The target was a DUF1877 family protein from Cyanophyceae, with this sequence: MGVQLIPVLEGYDKYYSLKRSSPDWKSIPHRLEELDAIAKQLEVEPLTSFISMTRDETAFGEEDMAEFESESEFIDGAWYYQGSLLWTIEPQWTLAKVGLVTVRGLLDRIRACQPEFSADSDNGSDEEQDFRSVIYELEAMERIISQARQENRRFRLYLSV

The starting design was a 63-residue minibinder: SKEEAFELLEEAAPSLPPSYVLFLRRIIEDHDDDDDDDELLDIIRILIRIFRRLAENQERRQQ

In silico complex, binder last:
Amino acid sequence: MGVQLIPVLEGYDKYYSLKRSSPDWKSIPHRLEELDAIAKQLEVEPLTSFISMTRDETAFGEEDMAEFESESEFIDGAWYYQGSLLWTIEPQWTLAKVGLVTVRGLLDRIRACQPEFSADSDNGSDEEQDFRSVIYELEAMERIISQARQENRRFRLYLSV
Amino acid sequence: SKEEAFELLEEAAPSLPPSYVLFLRRIIEDHDDDDDDDELLDIIRILIRIFRRLAENQERRQQ
Repeated sequence: MGVQLIPVLEGYDKYYSLKRSSPDWKSIPHRLEELDAIAKQLEVEPLTSFISMTRDETAFGEEDMAEFESESEFIDGAWYYQGSLLWTIEPQWTLAKVGLVTVRGLLDRIRACQPEFSADSDNGSDEEQDFRSVIYELEAMERIISQARQENRRFRLYLSV
Repeated sequence: SKEEAFELLEEAAPSLPPSYVLFLRRIIEDHDDDDDDDELLDIIRILIRIFRRLAENQERRQQ
């Protein structure tokens, strides 16, 4: 159990990245505020701007979904609870080029500015391992979004709970 | 504990859209006592931070 942030390619099964790549995609969520702050400094789109969740992708059963929606309004393809967005019917897709600019910028900054969780190569604290895992996940994300660009496809980030 | 998770949510709720507060409350309510309570707290902390960013992004797009 845990929060995952999984890249999804338009036209692919949403679990394709999880099944085909090594990361469990659980490390980036722990550092997402810091990563978005870096993206702001770099003046690129933050990773959280790529997140798109649909009604069918929630962790809740249909009975819970119906309960949420019974107190919500459906407007222009999306459900709203007390005026705030709950979820959409259709996913929102991002151009691969935009995603690559962000992911590459984050990697370049982190590699240059994070002296080190690798200062002890003998596997230091769990926090140090988490940051190496964030880099590993960003590198995998770069490869997946590069695939999207090569195939002329868009991508999104799926928030799994 | 669930009680600690609800306290985290109560502290965060003024800064979150109502839809995200509803979502988080249901996650806490559905937590099985057999599952790890420390894991629940970590999930709630992470989701609060993510949902704040999502709300900020939505405001920016609609402006």

Every structure and binding effect I describe was computed, and none was measured.

Let us begin with the site. The binder's second helix lay against the target's Phe60, Phe68 and Tyr81, between the acidic Asp64 and Glu67 and a strand carrying Ser84 to Leu86. Its third helix covered a hydrophobic patch formed by the target's Val3, Leu32, Ile51, Leu159 and Val161, with Glu33, Glu45 and Thr48 along the rim. Each variant was made from the best design so far, which I will call the working design.

The first mutation was Ile46→Gln, in the third helix, where isoleucine touched the target's Val3, Pro29 and His30. Carrying it, the binder was predicted to attach about as firmly, so the working design stayed. Glutamine still reached Val3 and His30, suggesting that a polar side chain could cover much of this spot. Nearby, binder Arg49 lost its salt bridge to target Glu33, while binder Arg53 met target Asp36.

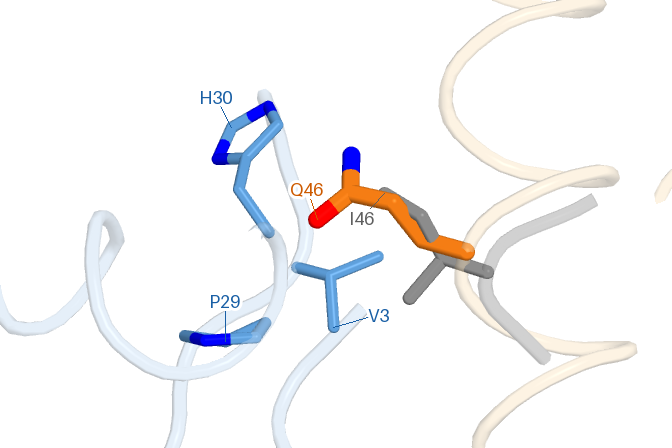
Ile46→Gln beside target Val3, Pro29 and His30, with the old side chain gray, the new one orange and target residues blue. Each close-up shows one of several predicted models, with close polar atoms joined by dashes; the description keeps to bonds found in a majority of the models.

Next came Leu47→Arg, at the neighboring leucine, which rested on the target's Val3 and Val161. In comparison to the working design, this variant showed a large loss of predicted affinity. It could not be placed on the target with confidence. Presumably a long, charged side chain was a poor match for those valines.

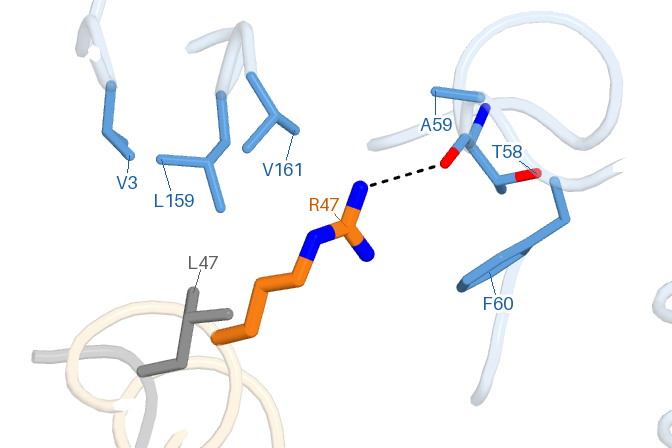
Leu47→Arg with target Val3, Phe60, Leu159 and Val161.

Arg26→Leu changed a second-helix residue that lay on the target's Phe60 and Phe68 and formed salt bridges with Asp64 and Glu67. Computed against the working design, the outcome was essentially flat, and the mutation was not kept. Leucine gave up the salt bridges but still touched the rings, so the charge appeared dispensable.

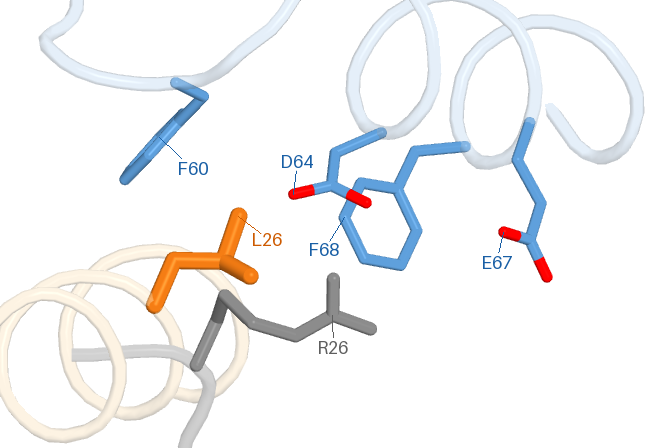
Arg26→Leu with target Phe60, Asp64, Glu67 and Phe68.

Arg26→Lys/Leu47→Glu revisited both positions, the arginine among the target's rings and acids and the leucine on its valines. As a variant of the working design, it was a weaker binder in the prediction. Lysine retained target Phe60 and the bridge to Asp64, while glutamate sat against Val3 and Val161. Since arginine at 26 had seemed dispensable, a charge at 47 was the likelier culprit, though the pair did not separate the effects.

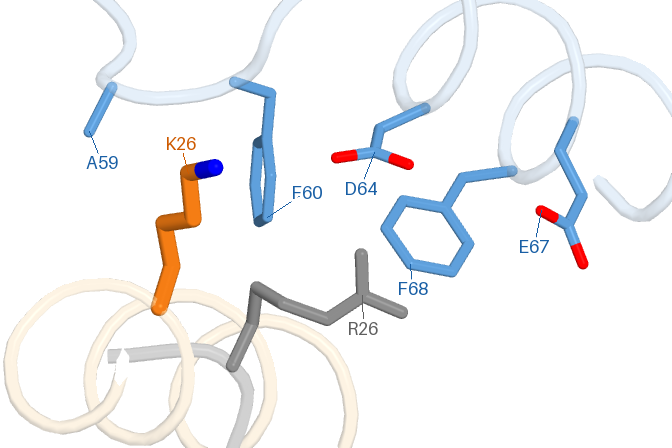
Arg26→Lys with target Phe60, Asp64, Glu67 and Phe68.

Arg26→Ile/Arg53→Lys/Leu54→Trp altered that same arginine and two third-helix residues. Both of those touched target Thr48, and the leucine also met target Ile51. By the computation, this combination probably impaired binding. Isoleucine stayed on the target's rings, lysine turned to its Glu33, and tryptophan reached its Ile51 and Met53. The tryptophan may have been too bulky, or the binder may have missed Arg53.

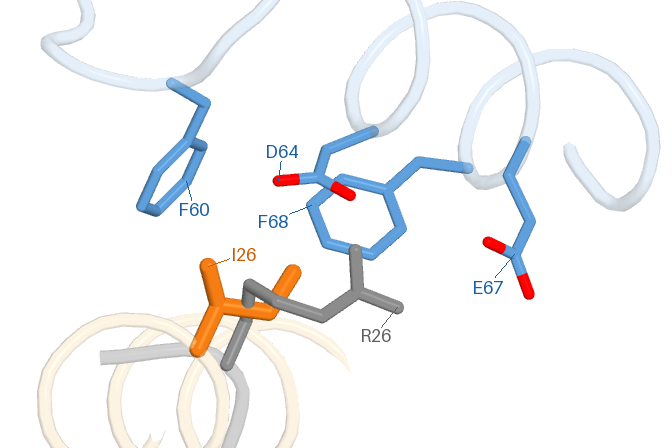
Arg26→Ile with target Phe60, Asp64, Glu67 and Phe68.

Leu54→Met changed only the leucine lying on target Thr48 and Ile51. Carrying this mutation, the binder was expected to attach more firmly, and it became the working design. Methionine kept Ile51 and let go of Thr48, while binder Phe51 came to rest on target Leu159. A flexible, unbranched side chain may have let this hydrophobic face settle more comfortably.

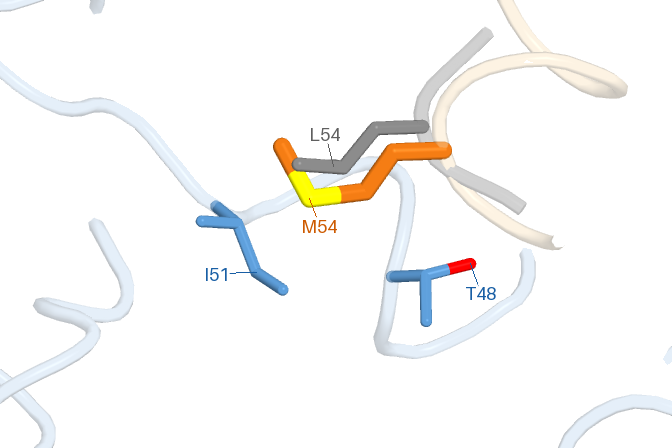
Leu54→Met with target Thr48 and Ile51.

Ser19→Ala took us to the start of the second helix. The serine touched target Ser84 and Leu86 and made hydrogen bonds to Ser84 and the backbone of Leu85. In comparison to the working design, predicted affinity hardly changed, and serine stayed. Alanine preserved the packing and the backbone hydrogen bond to Ser84, so the hydroxyl apparently added little.

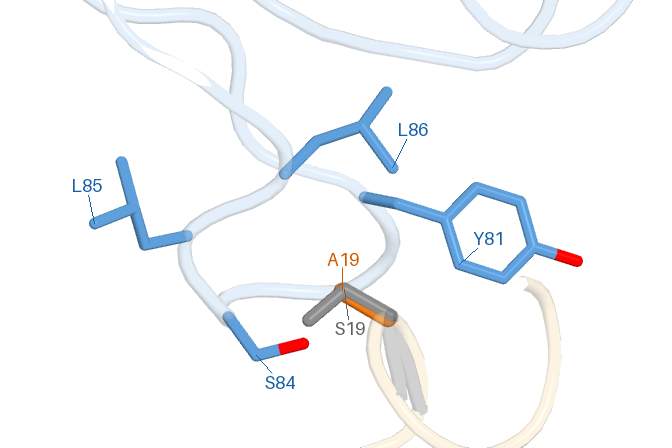
Ser19→Ala with target Tyr81, Ser84, Leu85 and Leu86.

Leu22→Phe/Arg26→Glu/Ile50→Thr spanned both helices. On the target, the leucine touched Phe68 and Tyr81, the arginine Phe60 and Asp64, and the isoleucine Leu32 and Leu159. Computed against the working design, the result was roughly neutral, and nothing was carried forward. Phenylalanine met target Phe60 and Phe68, glutamate sat near the like-charged Asp64, and threonine kept the isoleucine's partners. Aromatic packing might have offset the repulsion, or each change might have mattered little.

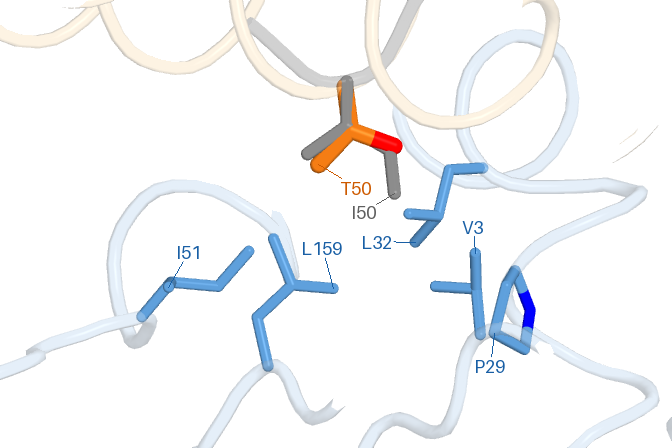
Ile50→Thr with target Val3, Pro29, Leu32, Ile51 and Leu159.

Ser19→Asn returned to the serine bonded to target Ser84 and Leu85. As a variant of the working design, it was modelled as an about equally effective binder and was not adopted. Asparagine left Ser84, bonded to the backbone of target Leu86 and touched Trp87, while binder Pro18 and Leu22 changed some partners. One hold on the strand seemed to substitute for another.

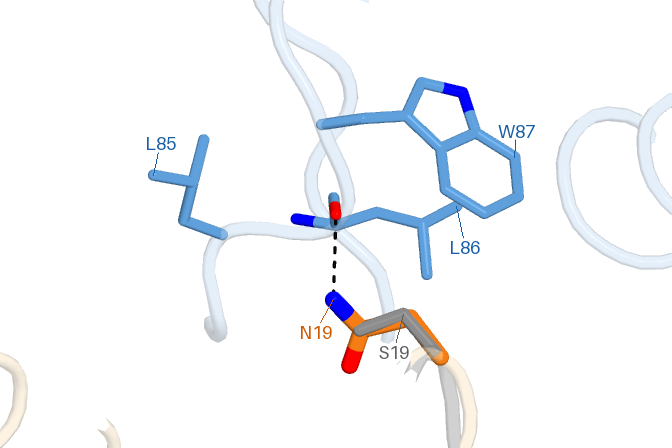
Ser19→Asn with target Leu85, Leu86 and Trp87, the old binder superimposed on the new pose.

Leu22→Asn/Phe23→Leu/Leu47→Arg replaced the leucine on target Phe68 and Tyr81, the phenylalanine on target Phe60, and the leucine on target Val3, Leu159 and Val161. According to the prediction, it probably impaired binding severely. No reliable pose emerged, so there were no new contacts to inspect. Arginine at 47 had behaved this way alone and could have been sufficient here.

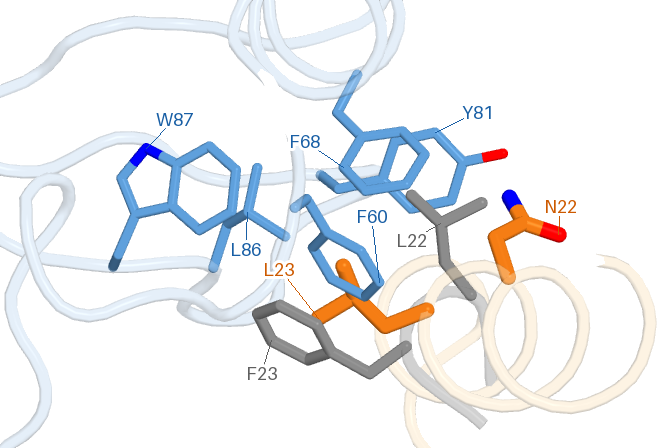
Phe23→Leu and Leu22→Asn with target Phe60, Phe68, Tyr81, Leu86 and Trp87, the variant superimposed on the earlier pose.

In Ser19→Arg/Ile43→Val/Asn57→Lys, the strand-binding serine changed along with an isoleucine on target Met1, Gly2 and Val3 and an asparagine bonded to target Thr48. Carrying these, the binder was predicted to attach far less firmly. Yet valine kept its partners, and both arginine and lysine found hydrogen bonds to the target's backbone. Binder Pro18 and Leu22 came away from target Tyr81, so the large arginine may have displaced the helix, although no mutation was isolated.

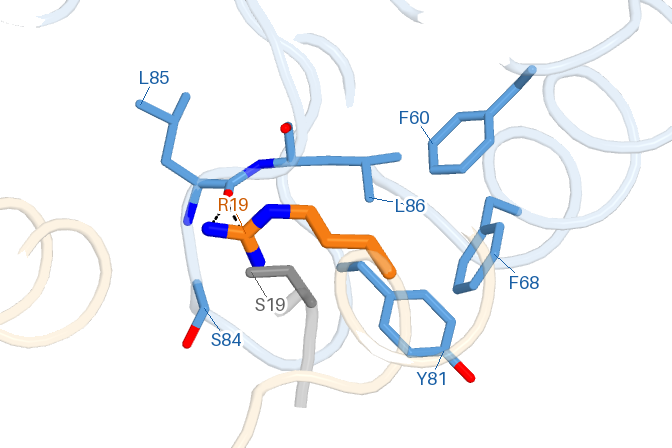
Ser19→Arg with target Tyr81, Ser84, Leu85 and Leu86.

Pro17→Glu/Pro18→Glu replaced a loop proline that only grazed target Ser84 and the helix proline resting on target Tyr81 and Gln82. In comparison to the working design, computed affinity fell steeply. Binder Glu17 bonded to target Ser84 and Glu18 kept target Tyr81, but binder Ser19 lost its hold on Ser84. Asparagine at 19 had given up that hold without cost, though with replacement contacts. Lost proline rigidity or added charge on an acidic target may also have mattered.

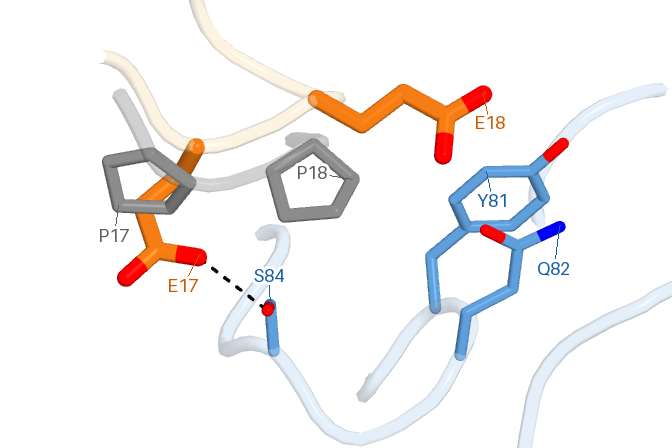
Pro17→Glu and Pro18→Glu with target Tyr81, Gln82 and Ser84.

Phe23→Met/Ile43→Lys changed the phenylalanine on target Phe60 and the isoleucine on target Met1, Gly2 and Val3. As a variant of the working design, it was a stronger predicted binder, and both mutations joined Leu54→Met. The new methionine touched the target's Met53, Leu86 and Trp87 as well as Phe60. Lysine kept Val3, and binder Glu39 bonded to the backbone of target Met1. The likeliest explanation was that methionine reached hydrophobic surface the rigid ring had missed, but it was never tested alone.

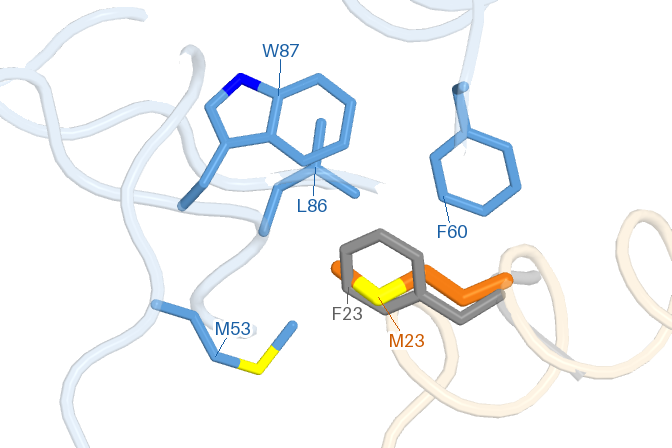
Phe23→Met with target Met53, Phe60, Leu86 and Trp87.

Leu22→Asn/Met23→Leu altered that methionine and its neighbor, the leucine on target Phe68 and Tyr81. As modelled, the pair probably impaired binding. Asparagine lost target Tyr81, the new leucine missed target Met53 and Leu86, and binder Ser19 lost its backbone bond to target Ser84. Thinner hydrophobic coverage at either position could have been responsible.

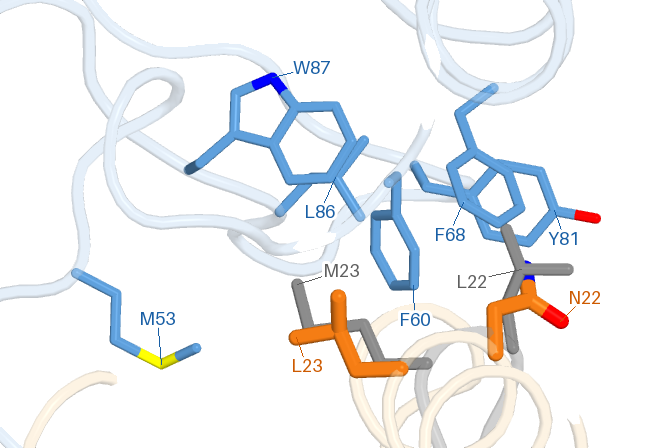
Leu22→Asn and Met23→Leu with target Met53, Phe60, Phe68, Tyr81, Leu86 and Trp87.

Pro17→Tyr/Arg53→Tyr replaced the proline beside target Ser84 and an arginine that by now formed a salt bridge with target Asp36 while touching Thr48. Carrying both tyrosines, the binder was expected to attach much less firmly. The first lay on target Ser84 and the second on Glu33, Asp36 and Thr48, while binder Met54 lost touch with target Met53. Trading a salt bridge for a ring among acids was a plausible cost, though the loop tyrosine could have contributed.

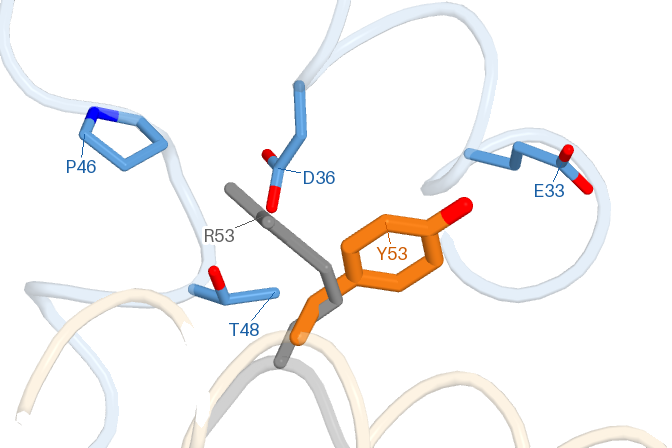
Arg53→Tyr with target Glu33, Asp36, Pro46 and Thr48.

Pro17→Thr/Asp30→Asn/Asp34→Gly changed the same proline, a second-helix aspartate near target Asp64, and a loop aspartate with no lasting target contact. In comparison to the working design, it showed a gain in predicted affinity, and all three mutations were kept. Threonine rested on target Ser84, binder Ser19 gained a bond to that residue's backbone, and asparagine hydrogen-bonded to target Asp64. Glycine still had no regular partner. Relief of charge repulsion and a closer fit at the strand were both plausible, and the credit could not be divided.

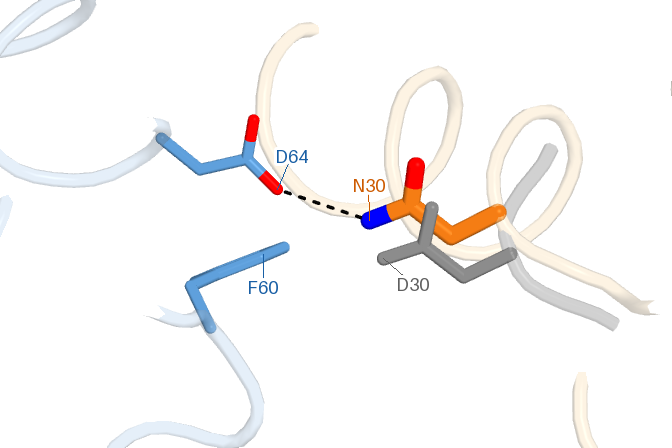
Asp30→Asn with target Phe60 and Asp64.

That variant was the best overall. It carried Pro17→Thr/Phe23→Met/Asp30→Asn/Asp34→Gly/Ile43→Lys/Leu54→Met, had a confidently modelled interface, and was predicted to bind far better than the starting design.

Its sequence was: SKEEAFELLEEAAPSLTPSYVLMLRRIIENHDDGDDDDELLDKIRILIRIFRRMAENQERRQQ

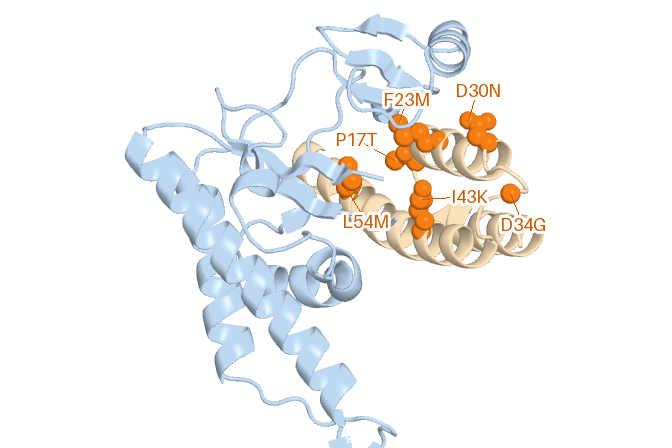
The final complex, with the target pale blue, the binder pale orange and side chains that differ from the start as orange spheres.

So what did this target want from a binder? On the third helix, the predictions favored hydrophobic side chains, most clearly leucine at 47 against target Val3 and Val161, and methionine at 54 against target Ile51. At the rim, the favored design kept arginine at 53 facing target Asp36. On the second helix, with evidence from combined mutations, they favored proline at 18, a hydrophobic residue at 22, methionine at 23 reaching toward target Leu86 and Trp87, and a neutral hydrogen-bonding residue at 30. Serine, alanine and asparagine all served at 19, and positions 26 and 46 tolerated change.

The clearest thing the predictions disfavored was a charge at binder position 47. They also went against combinations that put arginine at 19, glutamates at 17 and 18, asparagine at 22, tyrosines at 17 and 53, or tryptophan at 54.